Scientist: The site on this target poses a mixed problem. Arginines sit close to aspartates and glutamates, with greasy and aromatic side chains between them, so a binder must match charges of both signs and still bury hydrophobic surface. The target is the bacterial enzyme CDP-diacylglycerol--glycerol-3-phosphate 3-phosphatidyltransferase, and the binder is a nanobody. Both are numbered straight along the chains shown, not by an antibody scheme.

Target sequence: MSRPNQLSTLRILLTPAFLATFLSDSVGLQYASFGIFFVASITDWYDGYIARRSGAVTRWGVFLDPLADKILMISAFTALWLRGYVRGWMVLAIAIRDVVVTGLRWYAMFTDRPVNTMYVAKFKTTTQIIAIYVILIYHLTRLKHATGTAALGGLVEWIDRTGAIDKMMAFVTLYTVLTGLIYLVENRGHVRNIVLSFYRAIVPLN

Starting binder, the first reference: QVQLQESGGGLVQAGGSLRLSCAASGNIYPYNDMGWYRQAPGKEREFVAAIIGGNLAVYADSVKGRFTISRDNAKNTVYLQMNSLKPEDTAVYYCASGPRRYWGQGTQVTVSS

Computed backbone of the complex, before any changes:
Amino acid sequence: MSRPNQLSTLRILLTPAFLATFLSDSVGLQYASFGIFFVASITDWYDGYIARRSGAVTRWGVFLDPLADKILMISAFTALWLRGYVRGWMVLAIAIRDVVVTGLRWYAMFTDRPVNTMYVAKFKTTTQIIAIYVILIYHLTRLKHATGTAALGGLVEWIDRTGAIDKMMAFVTLYTVLTGLIYLVENRGHVRNIVLSFYRAIVPLN
Amino acid sequence: QVQLQESGGGLVQAGGSLRLSCAASGNIYPYNDMGWYRQAPGKEREFVAAIIGGNLAVYADSVKGRFTISRDNAKNTVYLQMNSLKPEDTAVYYCASGPRRYWGQGTQVTVSS
């Protein structure tokens, strides 16, 4: 198994660990959850760095990378929803978009017509990662402030007063949906073929 | 600004139970942390329990397993259920909100032996 495939497999395994630690009631495990997410996101960056330098994409990596990314990101947003940081419709919208786009990529791969990664879609993933880090740091700062001494009390109050987390997540959700719509429009031939394939599978010809 | 009103303090025998309440009014924020702190005579104010991120309850080691913090978001009220009380739990209990920016007046809890 190549290094990128090992790292993608690691991210899939780290996702349950992140969920278990973040959703626990233990103070120590709350800090551990940040470390787990950091390792997962660094391995994702490292995979991208290595792929760009080598130019090689393994058969296993083509399957694992989209899966690992979506599992981690959707799970992280779901965990943030369960802690009250993100609204449920935001998580649902992001999840639906990611599932649809990922499914289109896999279908296009099987039809020997791969789609190009858009610059805008790359920026979308970056904004989601940044948003998760902002919320995790905000969460840990509040935890530290409540149990001990902490800096940034004025910043936390400003965030609370203005609803900055909710506004940031609204932007991230809107941007995610818009990039998904753009992607579907640019690849509408693949979308049409997928719809026709399902129609033929559901409606028997004889 | 947030205004906090504590209630539920009093005198109780060791091993007994009390339930403290803290009602919050004013500019209530969705992510507003709330917690309980206590100050015994001649000692510094110390952390007891808090609710972080809507539903994460954290406790000081001295009260873990005996005290339970909960929140009723509909009433904007935080509760501290204190069971198996000990004389060393005797203090003035304060409710705090935000990043410990807003404080209540405090309620006295006295545990007799």
């Amino acid at each position: 198994m190549s290094r990128p495939n090992q790292l993608s497999t690691l991210r899939i395994l780290l996702t349950p660990a992140f969920l278990a630690t973040f959703l626990s009631d233990s103070v120590g495990l709350q800090y551990a959850s940040f470390g787990i997410f950091f390792v997962a996101s660094i391995t994702d960056w490292y995979d991208g760095y290595i792929a760009r330098r080598s130019g090689a994409v393994t058969r296993w990596g083509v399957f694992l990378d989209p899966l690992a990314d979506k599992i981690l990101m959707i799970s992280a947003f779901t965990a943030l929803w369960l802690r009250g940081y993100v609204r449920g419709w935001m998580v649902l919208a992001i999840a639906i978009r990611d599932v649809v786009v990922t499914g289109l990529r896999w279908y296009a791969m099987f039809t020997d017509r791969p789609v190009n990664t858009m610059y805008v879609a790359k920026f979308k993933t970056t904004t989601q990662i940044i948003a998760i880090y902002v919320i995790l740091i905000y969460h840990l700062t509040r935890l530290k402030h409540a149990t001990g001494t902490a800096a940034l009390g004025g910043l936390v109050e400003w965030i609370d007063r203005t609803g900055a987390i909710d506004k940031m997540m609204a932007f991230v959700t809107l941007y995610t949906v818009l990039t998904g719509l753009i992607y579907l429009v640019e690849n509408r031939g693949h979308v049409r073929n997928i719809v026709l394939s399902f129609y033929r599978a559901i409606v028997p010809l004889n | 600004q947030v205004q906090l009103q504590e209630s539920g303090g009093g005198l109780v025998q060791a091993g007994g139970s009390l339930r403290l309440s803290c009602a919050a009014s004013g500019n209530i924020y969705p992510y507003n942390d709330m917690g309980w702190y206590r100050q015994a005579p001649g000692k510094e104010r110390e952390f007891v329990a808090a609710i972080i991120g809507g539903n994460l309850a954290v406790y000081a080691d001295s009260v873990k397993g005996r005290f339970t913090i909960s929140r009723d978001n509909a009433k904007n009220t935080v509760y501290l259920q204190m069971n198996s009380l000990k004389p060393e739990d005797t203090a003035v209990y304060y409710c705090a909100s935000g990043p410990r920016r807003y404080w209540g007046q405090g309620t006295q809890v006295t545990v007799s032996s």

Colleague: One caution: the structures and the binding outcomes here all come from calculation, and no experiment stands behind them.

Scientist: The first trial combines Pro30Arg, Tyr31Glu and Gly54Val, in the binder's first and second loops. Is binding to the target diminished in this variant?

Colleague: No, it is predicted to be enhanced, so all three mutations enter the reference. Pro30 has no steady contact, while Arg30 comes near the target's Arg87, a like charge. Tyr31 packs on the target's Gly84, Tyr85, Tyr138 and Ile165; Glu31 gives that up and keeps only a backbone hydrogen bond to Arg142. Val54 packs on the target's Arg83, which Gly54 hardly reaches. Binder Tyr29 also gains a hydrogen bond to the target's Glu157. The added side chain at 54 may help, but the trial can't separate the three.

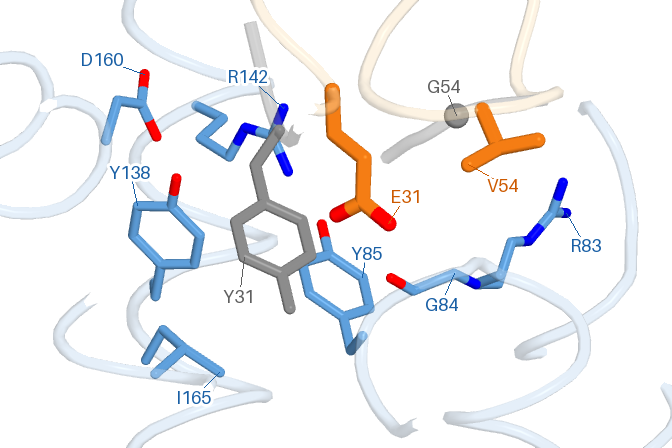
Close-up of Tyr31Glu and Gly54Val, old side chains gray and new ones orange, with target residues including Arg83, Tyr85, Tyr138 and Arg142 in blue. Throughout, dashed lines are the polar contacts of just the one model drawn; a bond that most other predictions lack is treated as absent in the text.

Scientist: Next come Glu31Phe and, in the third loop, Pro99Gln. Tell me whether they affect how the binder binds the target.

Colleague: They seem to: binding is predicted to improve, and both join the reference. Phe31 packs on the target's Tyr85, Tyr138 and Ile165, where Glu31 offers only its backbone bond to Arg142. Pro99 packs on His145 and Ala146; Gln99 packs on Arg142 and Leu152 instead, with a backbone hydrogen bond to His145. An aromatic ring probably suits the greasy patch better than a charged group, though Gln99 may contribute too.

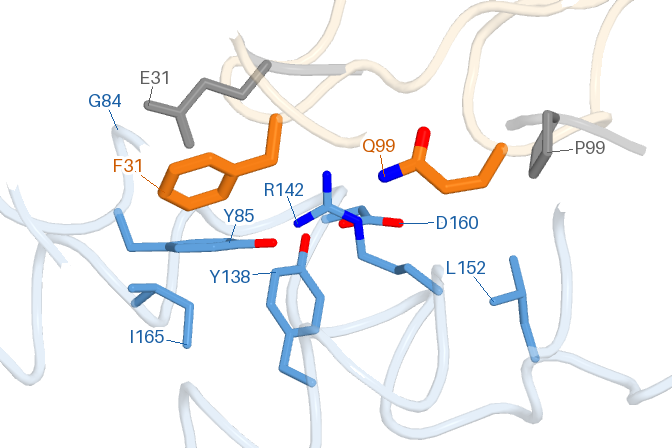
Close-up of Pro99Gln and Glu31Phe, with target residues including Tyr85, Tyr138, Arg142, Leu152 and Ile165.

Scientist: The next trial takes Tyr29Arg, Ile52Tyr and Arg101His together. Do they make the association less stable?

Colleague: Yes, much less stable, by prediction, so the reference stands. Tyr29 hydrogen-bonds to the target's Glu157 and packs on Asp160 and Arg161; Arg29 keeps only a hydrogen bond to the backbone of Asp160. Tyr52 holds Ile52's packing on Arg142 and Leu143 and adds His145. Arg101 forms salt bridges with Glu157 and Asp160, and His101 loses both. Losing that charge pairing is a likely cost, but the blame can't be divided.

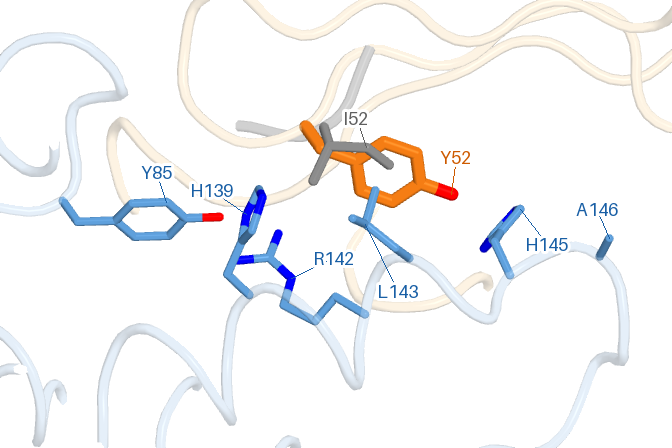
Close-up of Ile52Tyr, with target residues including Arg142, Leu143, His145 and Ala146.

Scientist: Now the second loop: Gly53Leu with Asn55Tyr. Does the binder bind the target better with them?

Colleague: No, far worse, according to the model; neither is kept. Leu53 gains packing on the target's Gly84 and Tyr85, where Gly53 makes only slight contact with Arg142. Asn55's side chain hydrogen-bonds to Arg83 and to the backbone of Leu82, and Tyr55 makes neither bond. The larger Tyr55 probably fits poorly where the small polar Asn55 sits, and Leu53's new contacts don't make up for it.

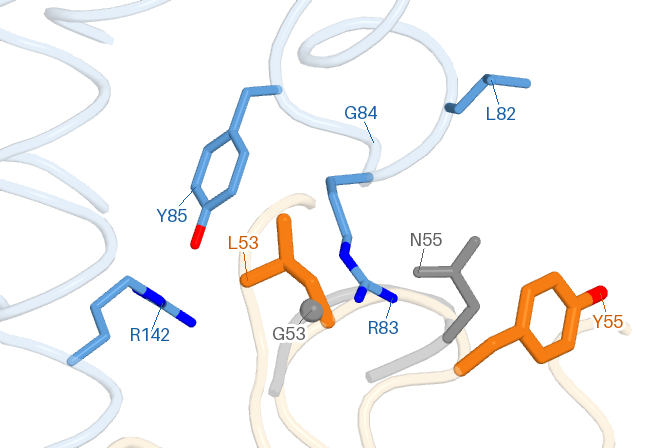
Close-up of Asn55Tyr and Gly53Leu, with target residues Leu82, Arg83, Gly84, Tyr85 and Arg142.

Scientist: Back in the first loop, the trial is Tyr29Phe plus Arg30Trp. Does this variant enhance binding to the target?

Colleague: No, it is expected to reduce it, and the reference is unchanged. Arg30 now forms a salt bridge with the target's Asp166 and hydrogen-bonds to the backbone of Gly84, despite Arg87 nearby. Trp30 has no steady contact. Neither does Phe29, which lacks the hydroxyl of Tyr29 and loses the bond to Glu157. Swapping polar groups for purely greasy or bulky ones likely hurts beside these acids.

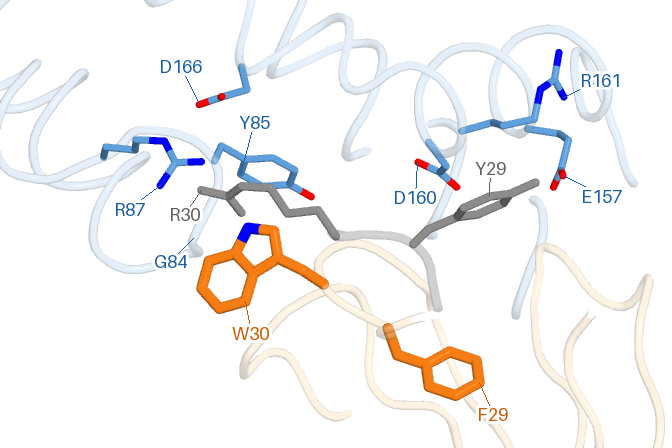
Close-up of Arg30Trp and Tyr29Phe, with target residues including Gly84, Arg87, Glu157, Asp160 and Asp166.

Scientist: Tell me what Arg30Asp, Gln99Ser and Arg100His, taken together, do to affinity for the target.

Colleague: They lower it, by prediction, so all three are dropped. Asp30 has no steady contact, and its negative charge can't pair with the target's Asp166. Ser99 swaps packing on Arg142 and Leu152 for a hydrogen bond to Glu157. Arg100's side chain hydrogen-bonds to the backbones of His145 and Gly148; His100 keeps only the first. The reversed charge at 30 is a plausible cause, not an isolated one.

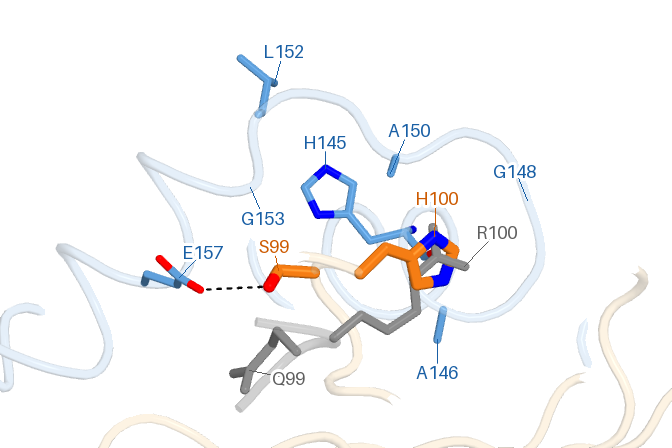
Close-up of Gln99Ser and Arg100His, with target residues including His145, Gly148, Leu152 and Glu157.

Scientist: Arg30His comes with Ile52Gln in the next trial. Is binding to the target diminished?

Colleague: Yes, strongly diminished in the prediction, and the reference stays put. His30 still packs on the target's Asp166 but loses the salt bridge and the hydrogen bond to Gly84's backbone. Gln52 packs on Arg142 and Leu143 just as Ile52 does, though a polar side chain probably gains less against Leu143. Which mutation costs more is unknown.

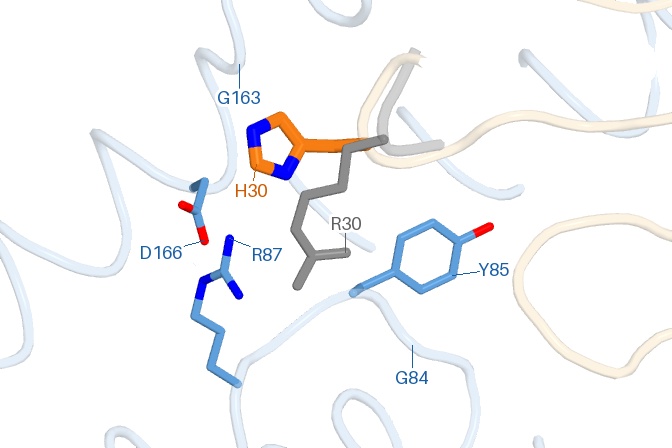
Close-up of Arg30His, with target residues Gly84, Tyr85, Arg87, Gly163 and Asp166.

Scientist: Phe31Val, Asp33Asn and Leu56Ile go in together. Tell me whether they affect how the binder binds the target.

Colleague: They seem to: binding is predicted to weaken greatly, so none is retained. Val31 still packs on Tyr85 but leaves the target's Tyr138 and Ile165. Asn33 hydrogen-bonds to Arg142 without the charge that gives Asp33 its salt bridge. Ile56 stays on Arg83 and meets Leu143, but leaves Asp25 and Gln30. The lost charge pair and smaller side chain at 31 may both matter.

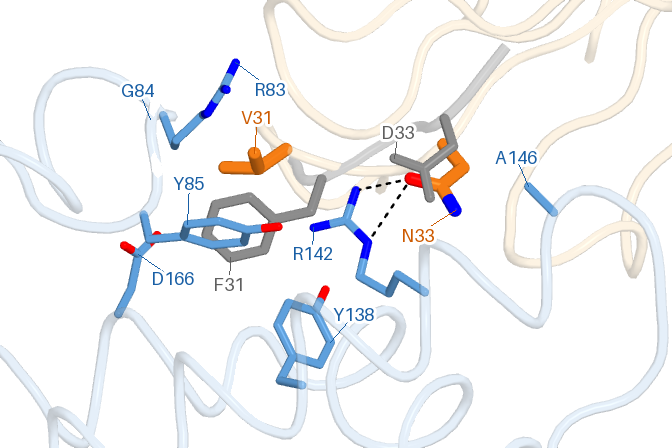
Close-up of Phe31Val and Asp33Asn, with target residues including Tyr85, Tyr138 and Arg142.

Scientist: What about Ala50Ile, Ile52Trp and Asn55Asp, all in or beside the second loop? Do they make the association less stable?

Colleague: Yes, far less stable, as computed, and the reference carries on unaltered. The model doesn't settle on a trustworthy placement for this variant, so its new contacts can't be read. In the reference, Ala50 hardly meets the target's Ala146, Ile52 packs on Arg142 and Leu143, and Asn55 bonds to Arg83 and Leu82's backbone. The extra bulk at 50 and 52 may be too much there.

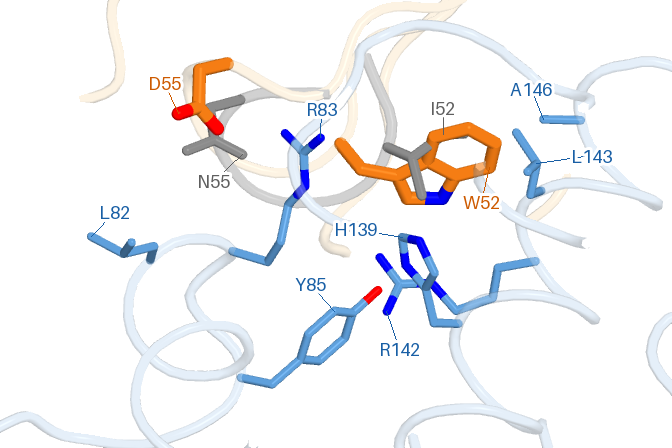
Close-up of Ile52Trp and Asn55Asp, the variant laid onto the earlier design's pose, with target residues including Leu82, Arg83, Arg142 and Leu143.

Scientist: Phe31Trp is tried with Leu56Ile. Does the binder bind the target better?

Colleague: No, far worse in the prediction, and Phe31 and Leu56 stay. Trp31 looks busy: it packs on the target's Tyr85, Ile165 and Asp166 and hydrogen-bonds to Gly84's backbone, though it leaves Tyr138. Ile56 again gives up Asp25 and Gln30, this time touching His139. Tyr29 loses its bond to Glu157, and Arg30 its packing on Asp166. The contacts alone don't explain so large a drop.

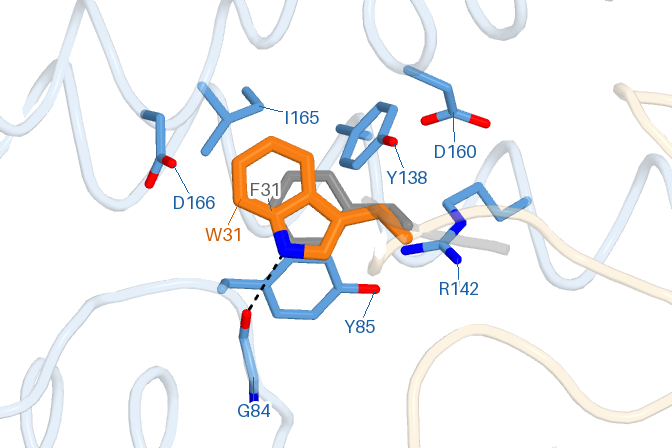
Close-up of Phe31Trp, with target residues including Gly84, Tyr85, Tyr138, Ile165 and Asp166.

Scientist: Ile52Leu and Val54Phe make a gentler-looking pair. Does the variant enhance binding to the target?

Colleague: No, it is predicted to reduce binding, so the reference holds. Leu52 packs on the same target residues as Ile52, Arg142 and Leu143. Phe54 keeps its place on Gly84 and gains a backbone hydrogen bond with Arg83, but no longer packs on that arginine. The bigger ring may fit less well than Val54, but the contacts give only a weak case.

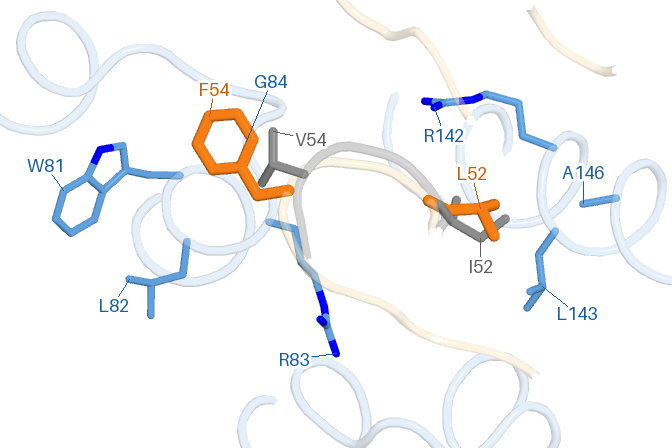
Close-up of Ile52Leu and Val54Phe, with target residues including Arg83, Gly84, Arg142 and Leu143.

Scientist: Tell me what Phe31Pro with Asp33His does to affinity for the target.

Colleague: It lowers it, in the model's estimate; both mutations are discarded. Pro31 still packs on the target's Tyr85 and Tyr138 but not on Ile165. His33 packs on Tyr85, Tyr138 and Arg142 and hydrogen-bonds to Tyr138, yet it can't replace Asp33's salt bridge with Arg142. Losing that negative charge is a reasonable suspect, with Pro31 as another.

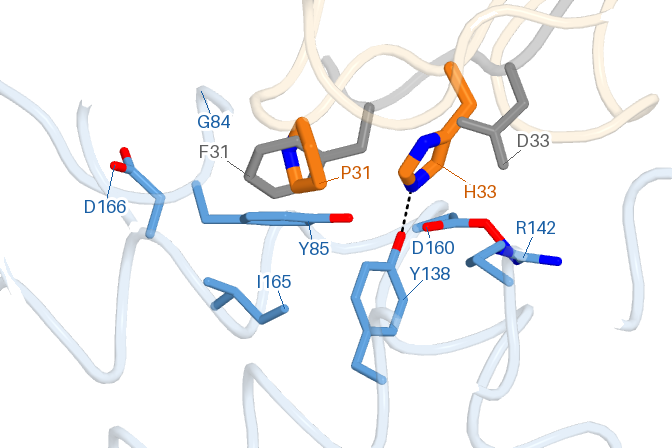
Close-up of Phe31Pro and Asp33His, with target residues including Tyr85, Tyr138, Arg142 and Ile165.

Scientist: Arg30Pro, Val54Gly and Val58Leu form the next trial. Is binding to the target diminished?

Colleague: Yes, severely, by prediction, and the reference keeps its own residues. Pro30 only grazes the target's Asp160, so the salt bridge with Asp166 is gone. Gly54 has no steady contact, where Val54 packs on Arg83 and Gly84. Leu58 packs on Val27 and Leu143 exactly as Val58 does. The lost side chains at 30 and 54 probably account for much of the drop.

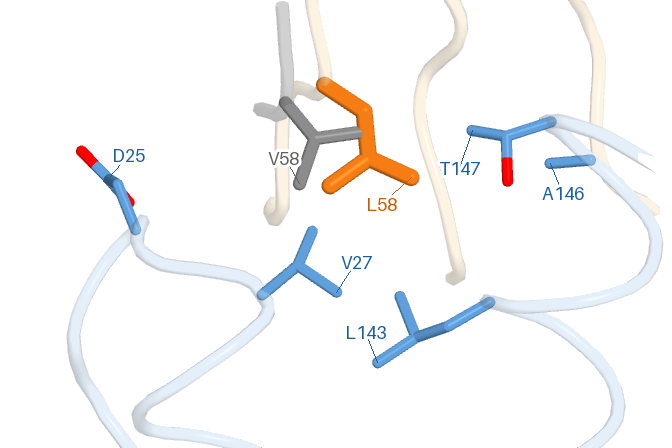
Close-up of Val58Leu, with target residues including Val27, Leu143 and Ala146.

Scientist: Phe31Leu, Val54Trp and Leu56His are combined. Tell me whether they affect how the binder binds the target.

Colleague: They seem to: binding is predicted to weaken, and none is adopted. Leu31 packs on the target's Tyr85 and Ile165 but not Tyr138. Trp54 still packs on Arg83 and Gly84. His56 even widens its reach, adding His139 and Leu143 and hydrogen-bonding to His139 and Asp25's backbone. Elsewhere, though, Asp33 loses its salt bridge with Arg142 and Tyr29 its bond to Glu157. Those lost polar links may outweigh the local gains.

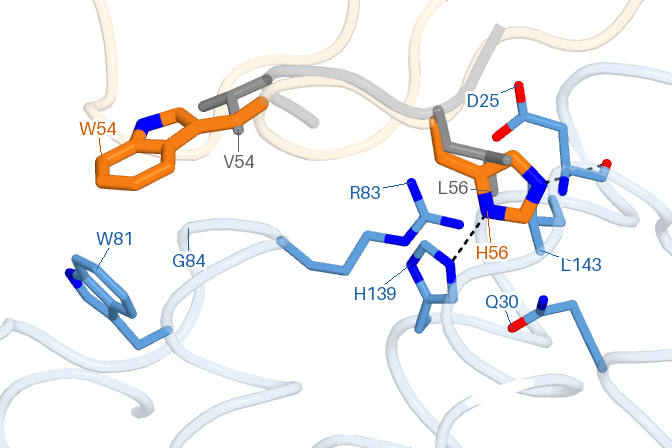
Close-up of Leu56His and Val54Trp, with target residues including Asp25, Arg83, Gly84, His139 and Leu143.

Scientist: And Tyr29Lys, Ile52Phe and Val58Ile: do they make the association less stable?

Colleague: Yes, far less stable, as predicted, so the reference is again untouched. Lys29 only brushes the target's Asp160 and Arg161 and has no bond to Glu157. Phe52 keeps Arg142 and Leu143 and adds Ala146, while Ile58 matches Val58 on Val27 and Leu143. Asp33's salt bridge with Arg142 disappears too. Lost polar pairing is again the likelier problem, since the greasy contacts survive.

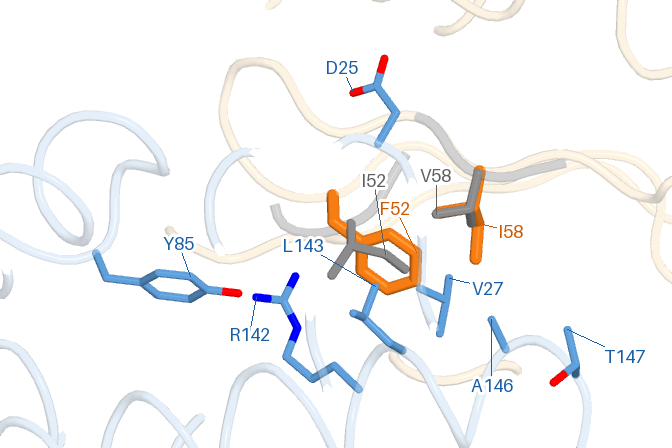
Close-up of Ile52Phe and Val58Ile, with target residues including Val27, Arg142, Leu143 and Ala146.

Scientist: So which design ends up best?

Colleague: The reference from the second trial, carrying Pro30Arg, Tyr31Phe, Gly54Val and Pro99Gln relative to the start. It is predicted to bind far better than the starting binder.

Best design: QVQLQESGGGLVQAGGSLRLSCAASGNIYRFNDMGWYRQAPGKEREFVAAIIGVNLAVYADSVKGRFTISRDNAKNTVYLQMNSLKPEDTAVYYCASGQRRYWGQGTQVTVSS

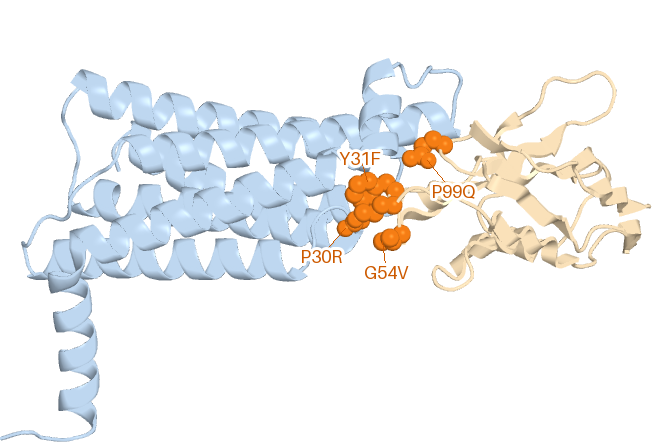
The whole final complex, target pale blue and binder pale orange, with side chains that differ from the start as orange spheres.

Scientist: What does this target want from a binder, then?

Colleague: Every trial mixes mutations, so these are leanings. The predictions favor charges matched to the target's: Arg30 facing Asp166, Asp33 facing Arg142, and Arg101 facing Glu157 and Asp160. They favor Tyr29, an aromatic that can also hydrogen-bond to Glu157, and Phe31 against Tyr85, Tyr138 and Ile165; valine, leucine, proline and tryptophan at 31 all appear in weaker variants.

In the second loop they favor modest greasy side chains, Ile52, Val54, Leu56 and Val58, beside a small polar Asn55. In the third, Gln99 and Arg100 hold the stretch from Arg142 to Leu152. What to avoid is losing or reversing a paired charge, putting bulk at 55, or leaving 54 bare. Extra contacts are no guarantee either: Trp31 and His56 both gain some in variants predicted to bind worse.